The target is GMP synthase [glutamine-hydrolyzing] subunit A from Methanosarcina mazei: MRELKILVVNNYGQFCHLIHRTVRDLDMDTKIIPNVTPIEEILAEEPDGLILSGGPEMERAGLCFDYVREIDVPILGICLGHQAIALAYGGHVHAGKKGGYAEIEVEVLEEDDILRGLGPKTTVWASHADEVAILPDGFIHLARSDVCEIEAMRHPTKPIYGVQWHPEVSHTKKGEELLMNFFEVCDLY

The starting design is a minibinder of 67 residues: MKLSKNMTVKEAREVLEEFIAEVPLTKNERALFETMLDSVRVMEKDGVTDYIDFEELVGKEIRKVLQ

Backbone model:
């Protein structure tokens, strides 16, 4: 796999810098950018992919809705970023009954995607109060758990993916494998 | 241990180190705060020196434990 250019969009999440460290440690050319970076500046960087970080509240997601609708490179949304993708494409987000916290077991529903090699079940780290309640029309349901039905999803035709858990933290068993699968999508796109 | 709304990355690291060392934590709480400490240490190593929103990054979770 060639050295890809991966931009990490900062939605003010607790673990944004862990995303950056993990991408860098997987030998990618990467930096963190503000979530108000104009699209023309992002395109001028010629990125091979974007990763949208988690964050404290959707009202501070900046231009992420525009990024996911308008930028034609692979996109991975993590936690709040996953939820922003759902909202951008007509899904629905609500406060989860209990939310996700600490180690949870996720059931992989589709392995021929960013979750290749993670199934049938994997242990992940979760830290969220809100969840995607309704998939956008046509989106493919990739994973679930007993605490959050829509743990992962993807767009039906574009390389746009979301995960509700945190692949960037050490308590997520195969977090690096998920990121490498996403980089393979970026490399082939 | 002083819980200000905004801190430097260095101050936040020091608060987290003290909190983890002195406060009894469950297994899940320890995992969370050690992960937050890892994140703050990465920020410090990457040269983030400005004030950060300590309340959003860490403070809310500390207060939940101390209640």

The site on the target combines a helical stretch (H17, L18, H20, R21, R24), the strand residue W125, and loops carrying Y12 to F15, P56, R60, Y101, A102 and V169 to H171. The binder lays its second helix across this surface, with its third helix alongside. All structures and effects described here are predictions from a structural model, plausible but unverified by experiment.

We begin with L32->E, T35->F, D38->E and L66->Q. Binder L32 rests on target Y101 and W125, T35 rests on F15 and V169, D38 forms a salt bridge with R21, and L66 has no steady contact. This variant is predicted to lose affinity. E32 hydrogen bonds to target Q14, W125 and S127, F35 extends to W125 and H171, and E38 keeps the bridge. However, binder N28 loses Y101 and A31 loses H171, which may outweigh the gains.

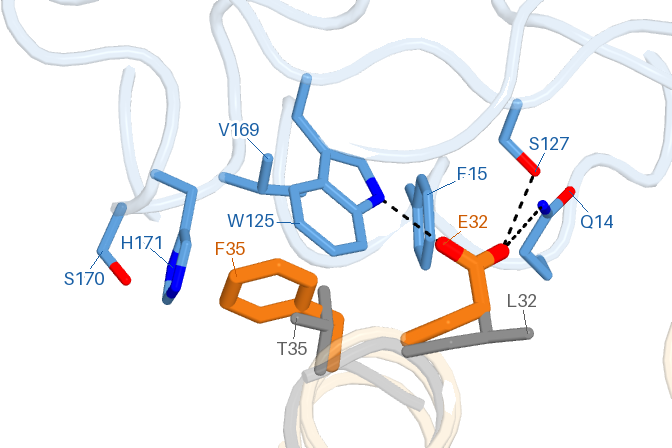
T35->F and L32->E near target Q14, F15, W125 and H171, with old side chains gray, new ones orange and target residues blue. In every panel, a dashed line is a polar contact in that particular model; the discussion ignores those that don't recur across predictions.

Next come N28->E and L32->M. Binder N28 sits against target Y101 and A102, next to the contact of L32 with Y101 and W125. Under these mutations, predicted binding is far worse. The model cannot place the binder reliably, so there are no new contacts to interpret.

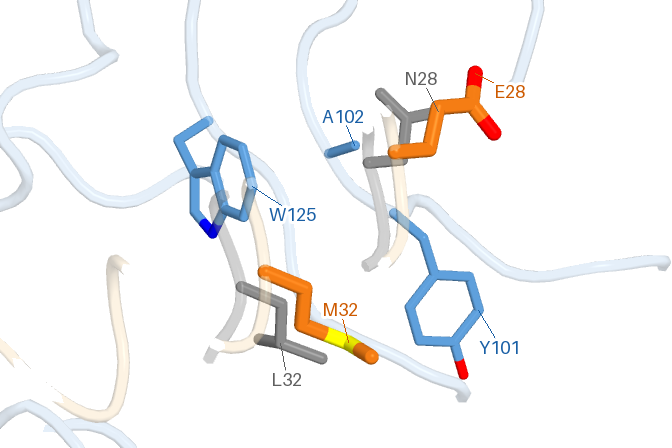
L32->M and N28->E with target Y101, A102 and W125.

The same positions, facing target Y101, A102 and W125, now take N28->K and L32->I. If these are applied, binding is expected to drop sharply. K28 touches A102, and I32 touches A102 and W125, but neither reaches Y101. Leaving that aromatic ring uncovered may be part of the cost.

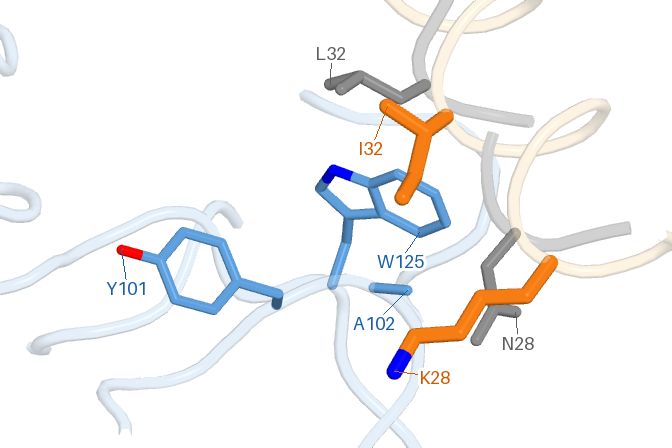
N28->K and L32->I beside target Y101, A102 and W125.

Now consider N6->Q, E29->Q, T35->Q and D53->E. Binder N6 has no steady contact, E29 grazes target Y101, T35 lies on F15 and V169, and D53 only just reaches R60. This variant gains predicted affinity and becomes the best design so far. Q35 fits among target F15, W125, V169 and H171, hydrogen bonding to S170 and to the backbone of S170 and H171. Q29 makes a backbone hydrogen bond with Y101, and the longer E53 forms a salt bridge with R60. Glutamine plausibly suits position 35 because its stem can pack while its amide meets polar groups, though the four mutations share the credit.

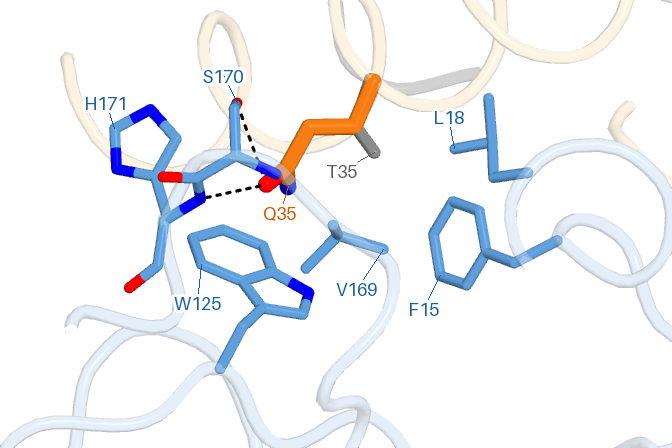
T35->Q among target F15, W125, V169, S170 and H171.

On this new background come N28->E and L57->N. Binder N28 covers target Y101 and A102 and makes a backbone hydrogen bond with Y101, while L57 leans on Q14. Under this pair, modelled binding is much worse, and no dependable pose emerges. Both variants with E28 have fared badly, so a charge may be unwelcome there, but each had a second mutation.

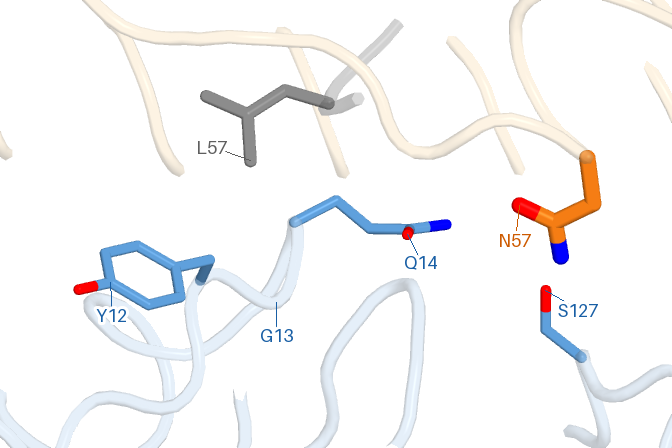
L57->N, laid onto the earlier design's pose, near target Y12, G13 and Q14.

The next variant combines L32->Y, D46->Y, E53->I and L57->F. Binder L32 touches target W125 and L57 touches Q14, while D46 and E53 pair with R24 and R60. With these applied, binding is predicted to fall steeply. The binder's placement is uncertain, so we can only suspect that added bulk and the removal of acidic partners for the arginines contribute.

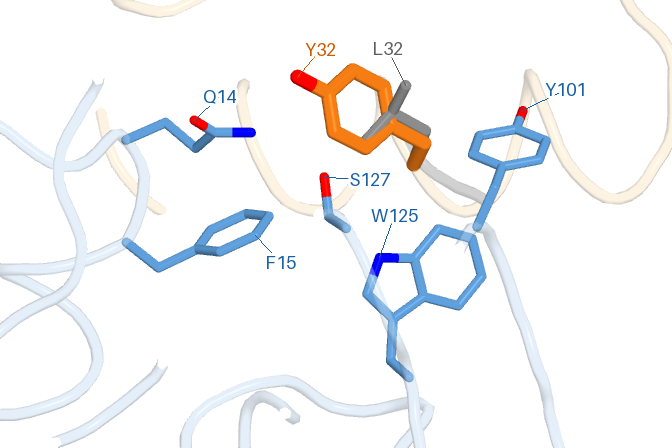
L32->Y, laid onto the earlier design's pose, near target Q14, Y101 and W125.

Take L32->W, Q35->S, D38->W and V42->D. Binder L32 and Q35 share target W125, and Q35 also bonds to S170 and H171. D38 bridges to R21, and V42 lies against H17, L18 and R21. This variant loses a great deal of predicted affinity. The pose shifts: W32 turns to target Q14, the short S35 no longer reaches V169 to H171, and W38 occupies L18, V169 and S170. D42 takes over the R21 bridge, but binder N28 loses its hydrogen bond. The new side chains apparently do not fit the original alignment of the helix.

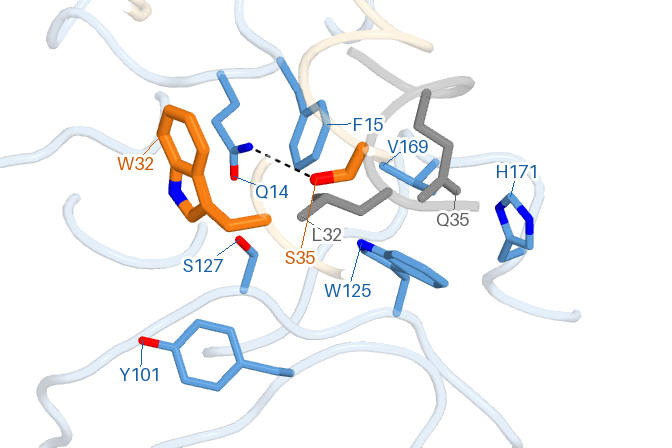
Q35->S and L32->W with target Q14, F15, W125 and H171.

We turn to N28->S, Q29->M, L32->A and V48->A. Binder N28 and Q29 engage target Y101, L32 meets W125, and V48 brushes H17. Under these mutations, computed binding is far worse, with no trustworthy pose. Serine and alanine offer less surface, so shrinking positions 28 and 32 may leave the target's aromatic rings poorly covered.

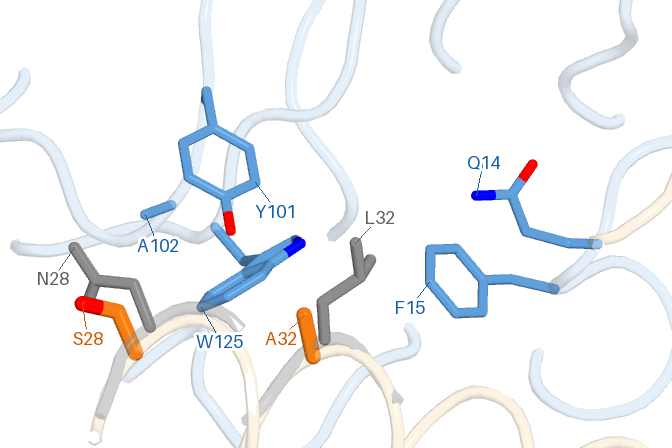
N28->S and L32->A, laid onto the earlier design's pose, near target Y101, A102 and W125.

Next are Q29->M, A31->S, S39->N and E56->D. Binder Q29 bonds to target Y101, A31 nestles against W125 and H171, S39 touches L18 and bonds to the Q14 backbone, and E56 rests on P56. If these are applied, binding is expected to go down substantially. N39 keeps the Q14 bond and adds F15, but the pose shifts. Binder N28 and M29 lose Y101, and S31 and D56 make only glancing contact. Perhaps the larger residue at 39 or the hydroxyl at 31 unseats the helix.

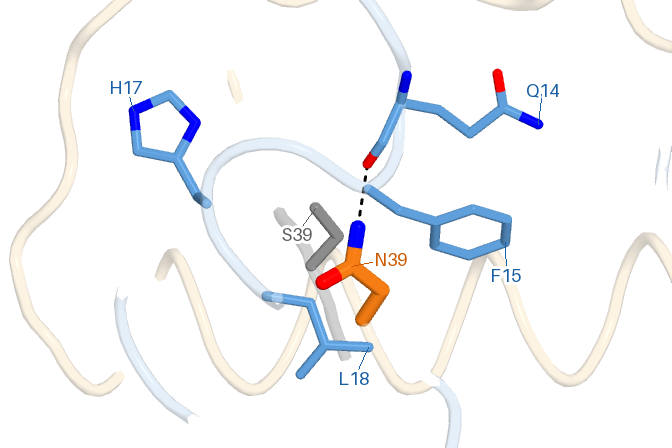
S39->N beside target Q14, F15, H17 and L18.

Y51->I and I52->E lie where the binder's third helix begins, and neither original residue steadily touches the target. This variant is predicted to gain affinity, and both mutations are carried forward. The new residues make no steady contact either, but binder V48 now packs against target H17, E53 against Y12 and F54 against Q14, while Q35 gives up its bond to the S170 side chain. The effect is probably indirect, through how the third helix settles.

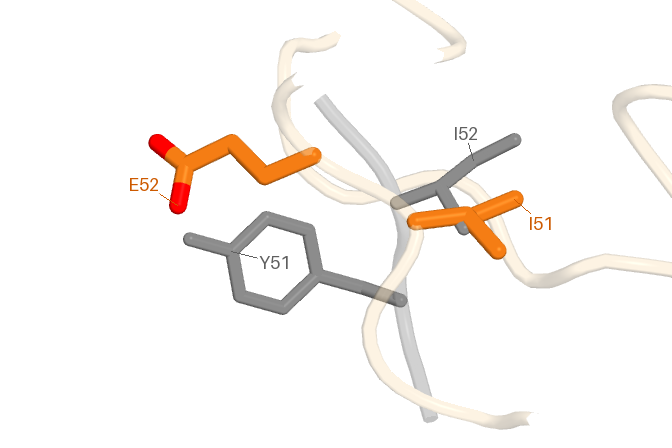
Y51->I and I52->E, with the old binder laid onto the new pose and no target residue close enough to draw.

Now come A31->I, L32->M, M36->L and M43->L. Binder A31 faces target W125 and H171, L32 faces W125, M36 touches Q14 and M43 touches H17. Under these mutations, predicted binding is much worse, and the pose is unresolved. The cause is unclear, but all four remain hydrophobic, suggesting that shape matters here as well.

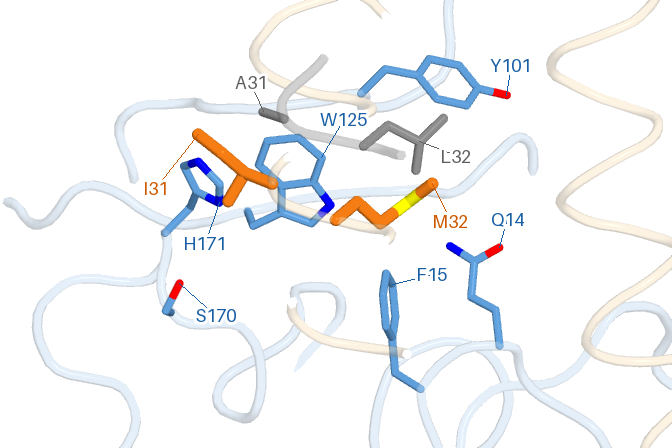
A31->I and L32->M near target Y101, W125 and H171.

Consider V9->P, K27->D, E53->Y and E55->N. Of the original residues, only binder E53 has steady contacts, lying on target Y12 and pairing with R60. If these are applied, binding is expected to go up, and this becomes the best design so far. Y53 stays on Y12 without the salt bridge, and the other three remain clear of the target. Packing between the two rings may help, as may changes within the binder, but the contacts do not settle it.

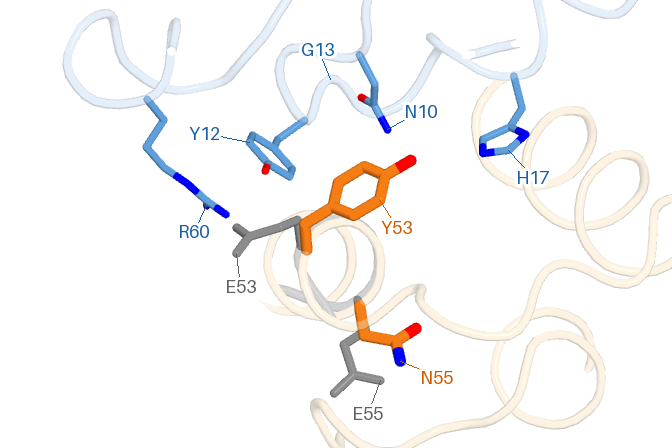
E53->Y and E55->N near target Y12 and R60.

The mutations D38->E, V42->I, M43->Q and D46->N all face the target's helix. Binder D38 and D46 pair with R21 and R24, and V42 and M43 cover H17. This variant suffers a large predicted loss of affinity and cannot be placed with confidence. Neutralizing position 46 and making position 43 polar are possible causes.

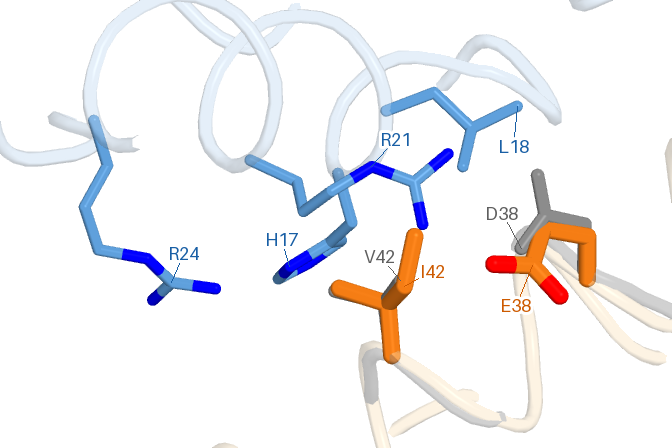
V42->I and D38->E, laid onto the earlier design's pose, near target H17, R21 and R24.

Next we have D38->E, V42->E, D46->E and Y53->D. Binder D38 touches target L18 and pairs with R21, V42 lies on H17 and R21, D46 pairs with R24, and Y53 rests on Y12. Under these mutations, modelled binding is worse. E38 bridges to R21, E42 and E46 to R24, and D53 to R60, while E46 also bonds to H20. Yet E38 loses L18, and binder K45 comes near the like charge of R24. Extra salt bridges need not pay, perhaps because clustered acids repel one another and are costly to strip of water.

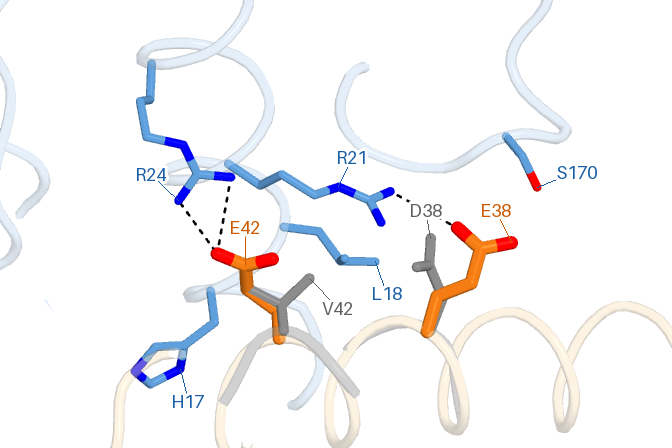
V42->E and D38->E facing target H17, L18, R21 and R24.

L32->W and D46->W replace the binder residues that touch target W125 and pair with R24. With both applied, binding is predicted to drop sharply. W32 contacts Y101 and W125, and W46 lies against H20 and R24, with no salt bridge. Binder N28 loses its packing on Y101, D38 loses L18, and Q35 trades its bond to the H171 backbone for one to the side chain. The large rings seem to disturb their neighbors' fit.

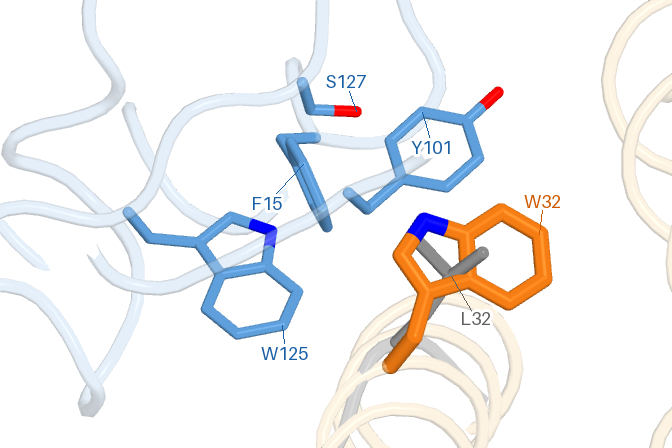
L32->W near target F15, Y101 and W125.

Take Q35->N, D38->Q, D46->N and V48->I. Binder Q35 fills the space by target F15, W125, V169 and H171, D38 and D46 hold R21 and R24, and V48 touches H17. This variant loses much of its predicted affinity. The binder adopts a different pose, with its N35 by target N10, Y12 and P34, Q38 by Y12 and R60, and N46 and I48 by Q14. Shortening residue 35 while neutralizing both acids probably removes what held the helix in register.

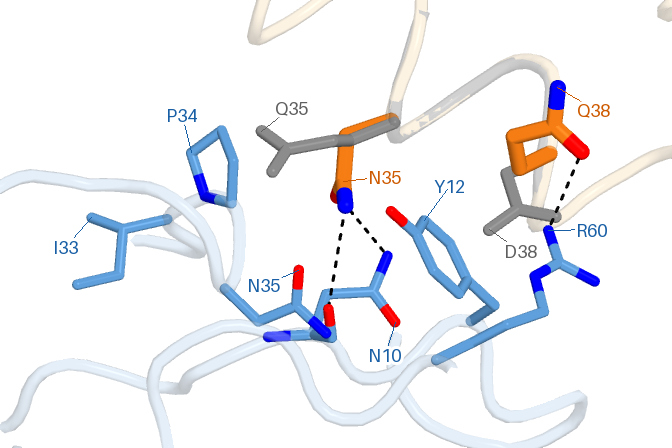
Q35->N and D38->Q, with the old binder laid onto the new pose, near target N10, Y12, P34 and R60.

The best design overall carries N6->Q, V9->P, K27->D, E29->Q, T35->Q, Y51->I, I52->E, D53->Y and E55->N. It is predicted to bind far better than the start, with a confidently modelled interface: MKLSKQMTPKEAREVLEEFIAEVPLTDNQRALFEQMLDSVRVMEKDGVTDIEYFNELVGKEIRKVLQ

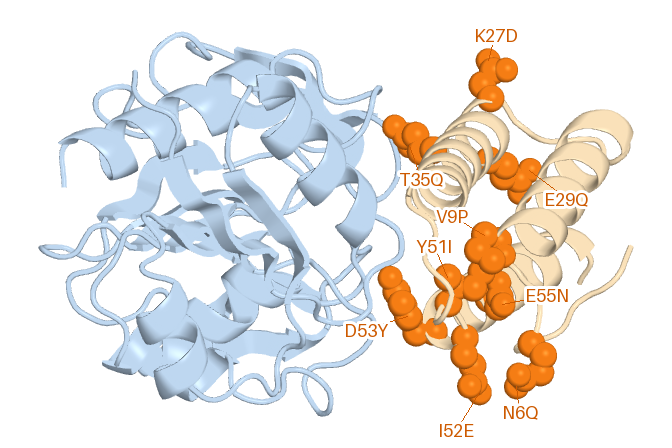
The whole final complex, with the target pale blue, the binder pale orange and side chains that differ from the start as orange spheres.

What does this target want? Because mutations came in groups, preferences at single positions are inferences. The predictions favor an interface carried by the binder's second helix, with glutamine at 35 packing among target F15, W125, V169 and H171 and bonding to the H171 backbone. They favor asparagine at 28 against Y101 and A102, alanine at 31 and leucine at 32 against W125, and serine at 39 bonded to the Q14 backbone. Aspartates at 38 and 46 answer R21 and R24, while hydrophobic V42, M43 and V48 cover H17. Binder M36, F54 and L57 surround target Q14, and tyrosine at 53 can rest on Y12 without a bridge to R60.

The predictions argue against replacing N28 or L32, adding bulky rings along the second helix, shortening Q35, neutralizing D38 or D46, and crowding more acids around the arginines. They leave more room for change at the edge of the interface and beyond it, especially near the start of the third helix.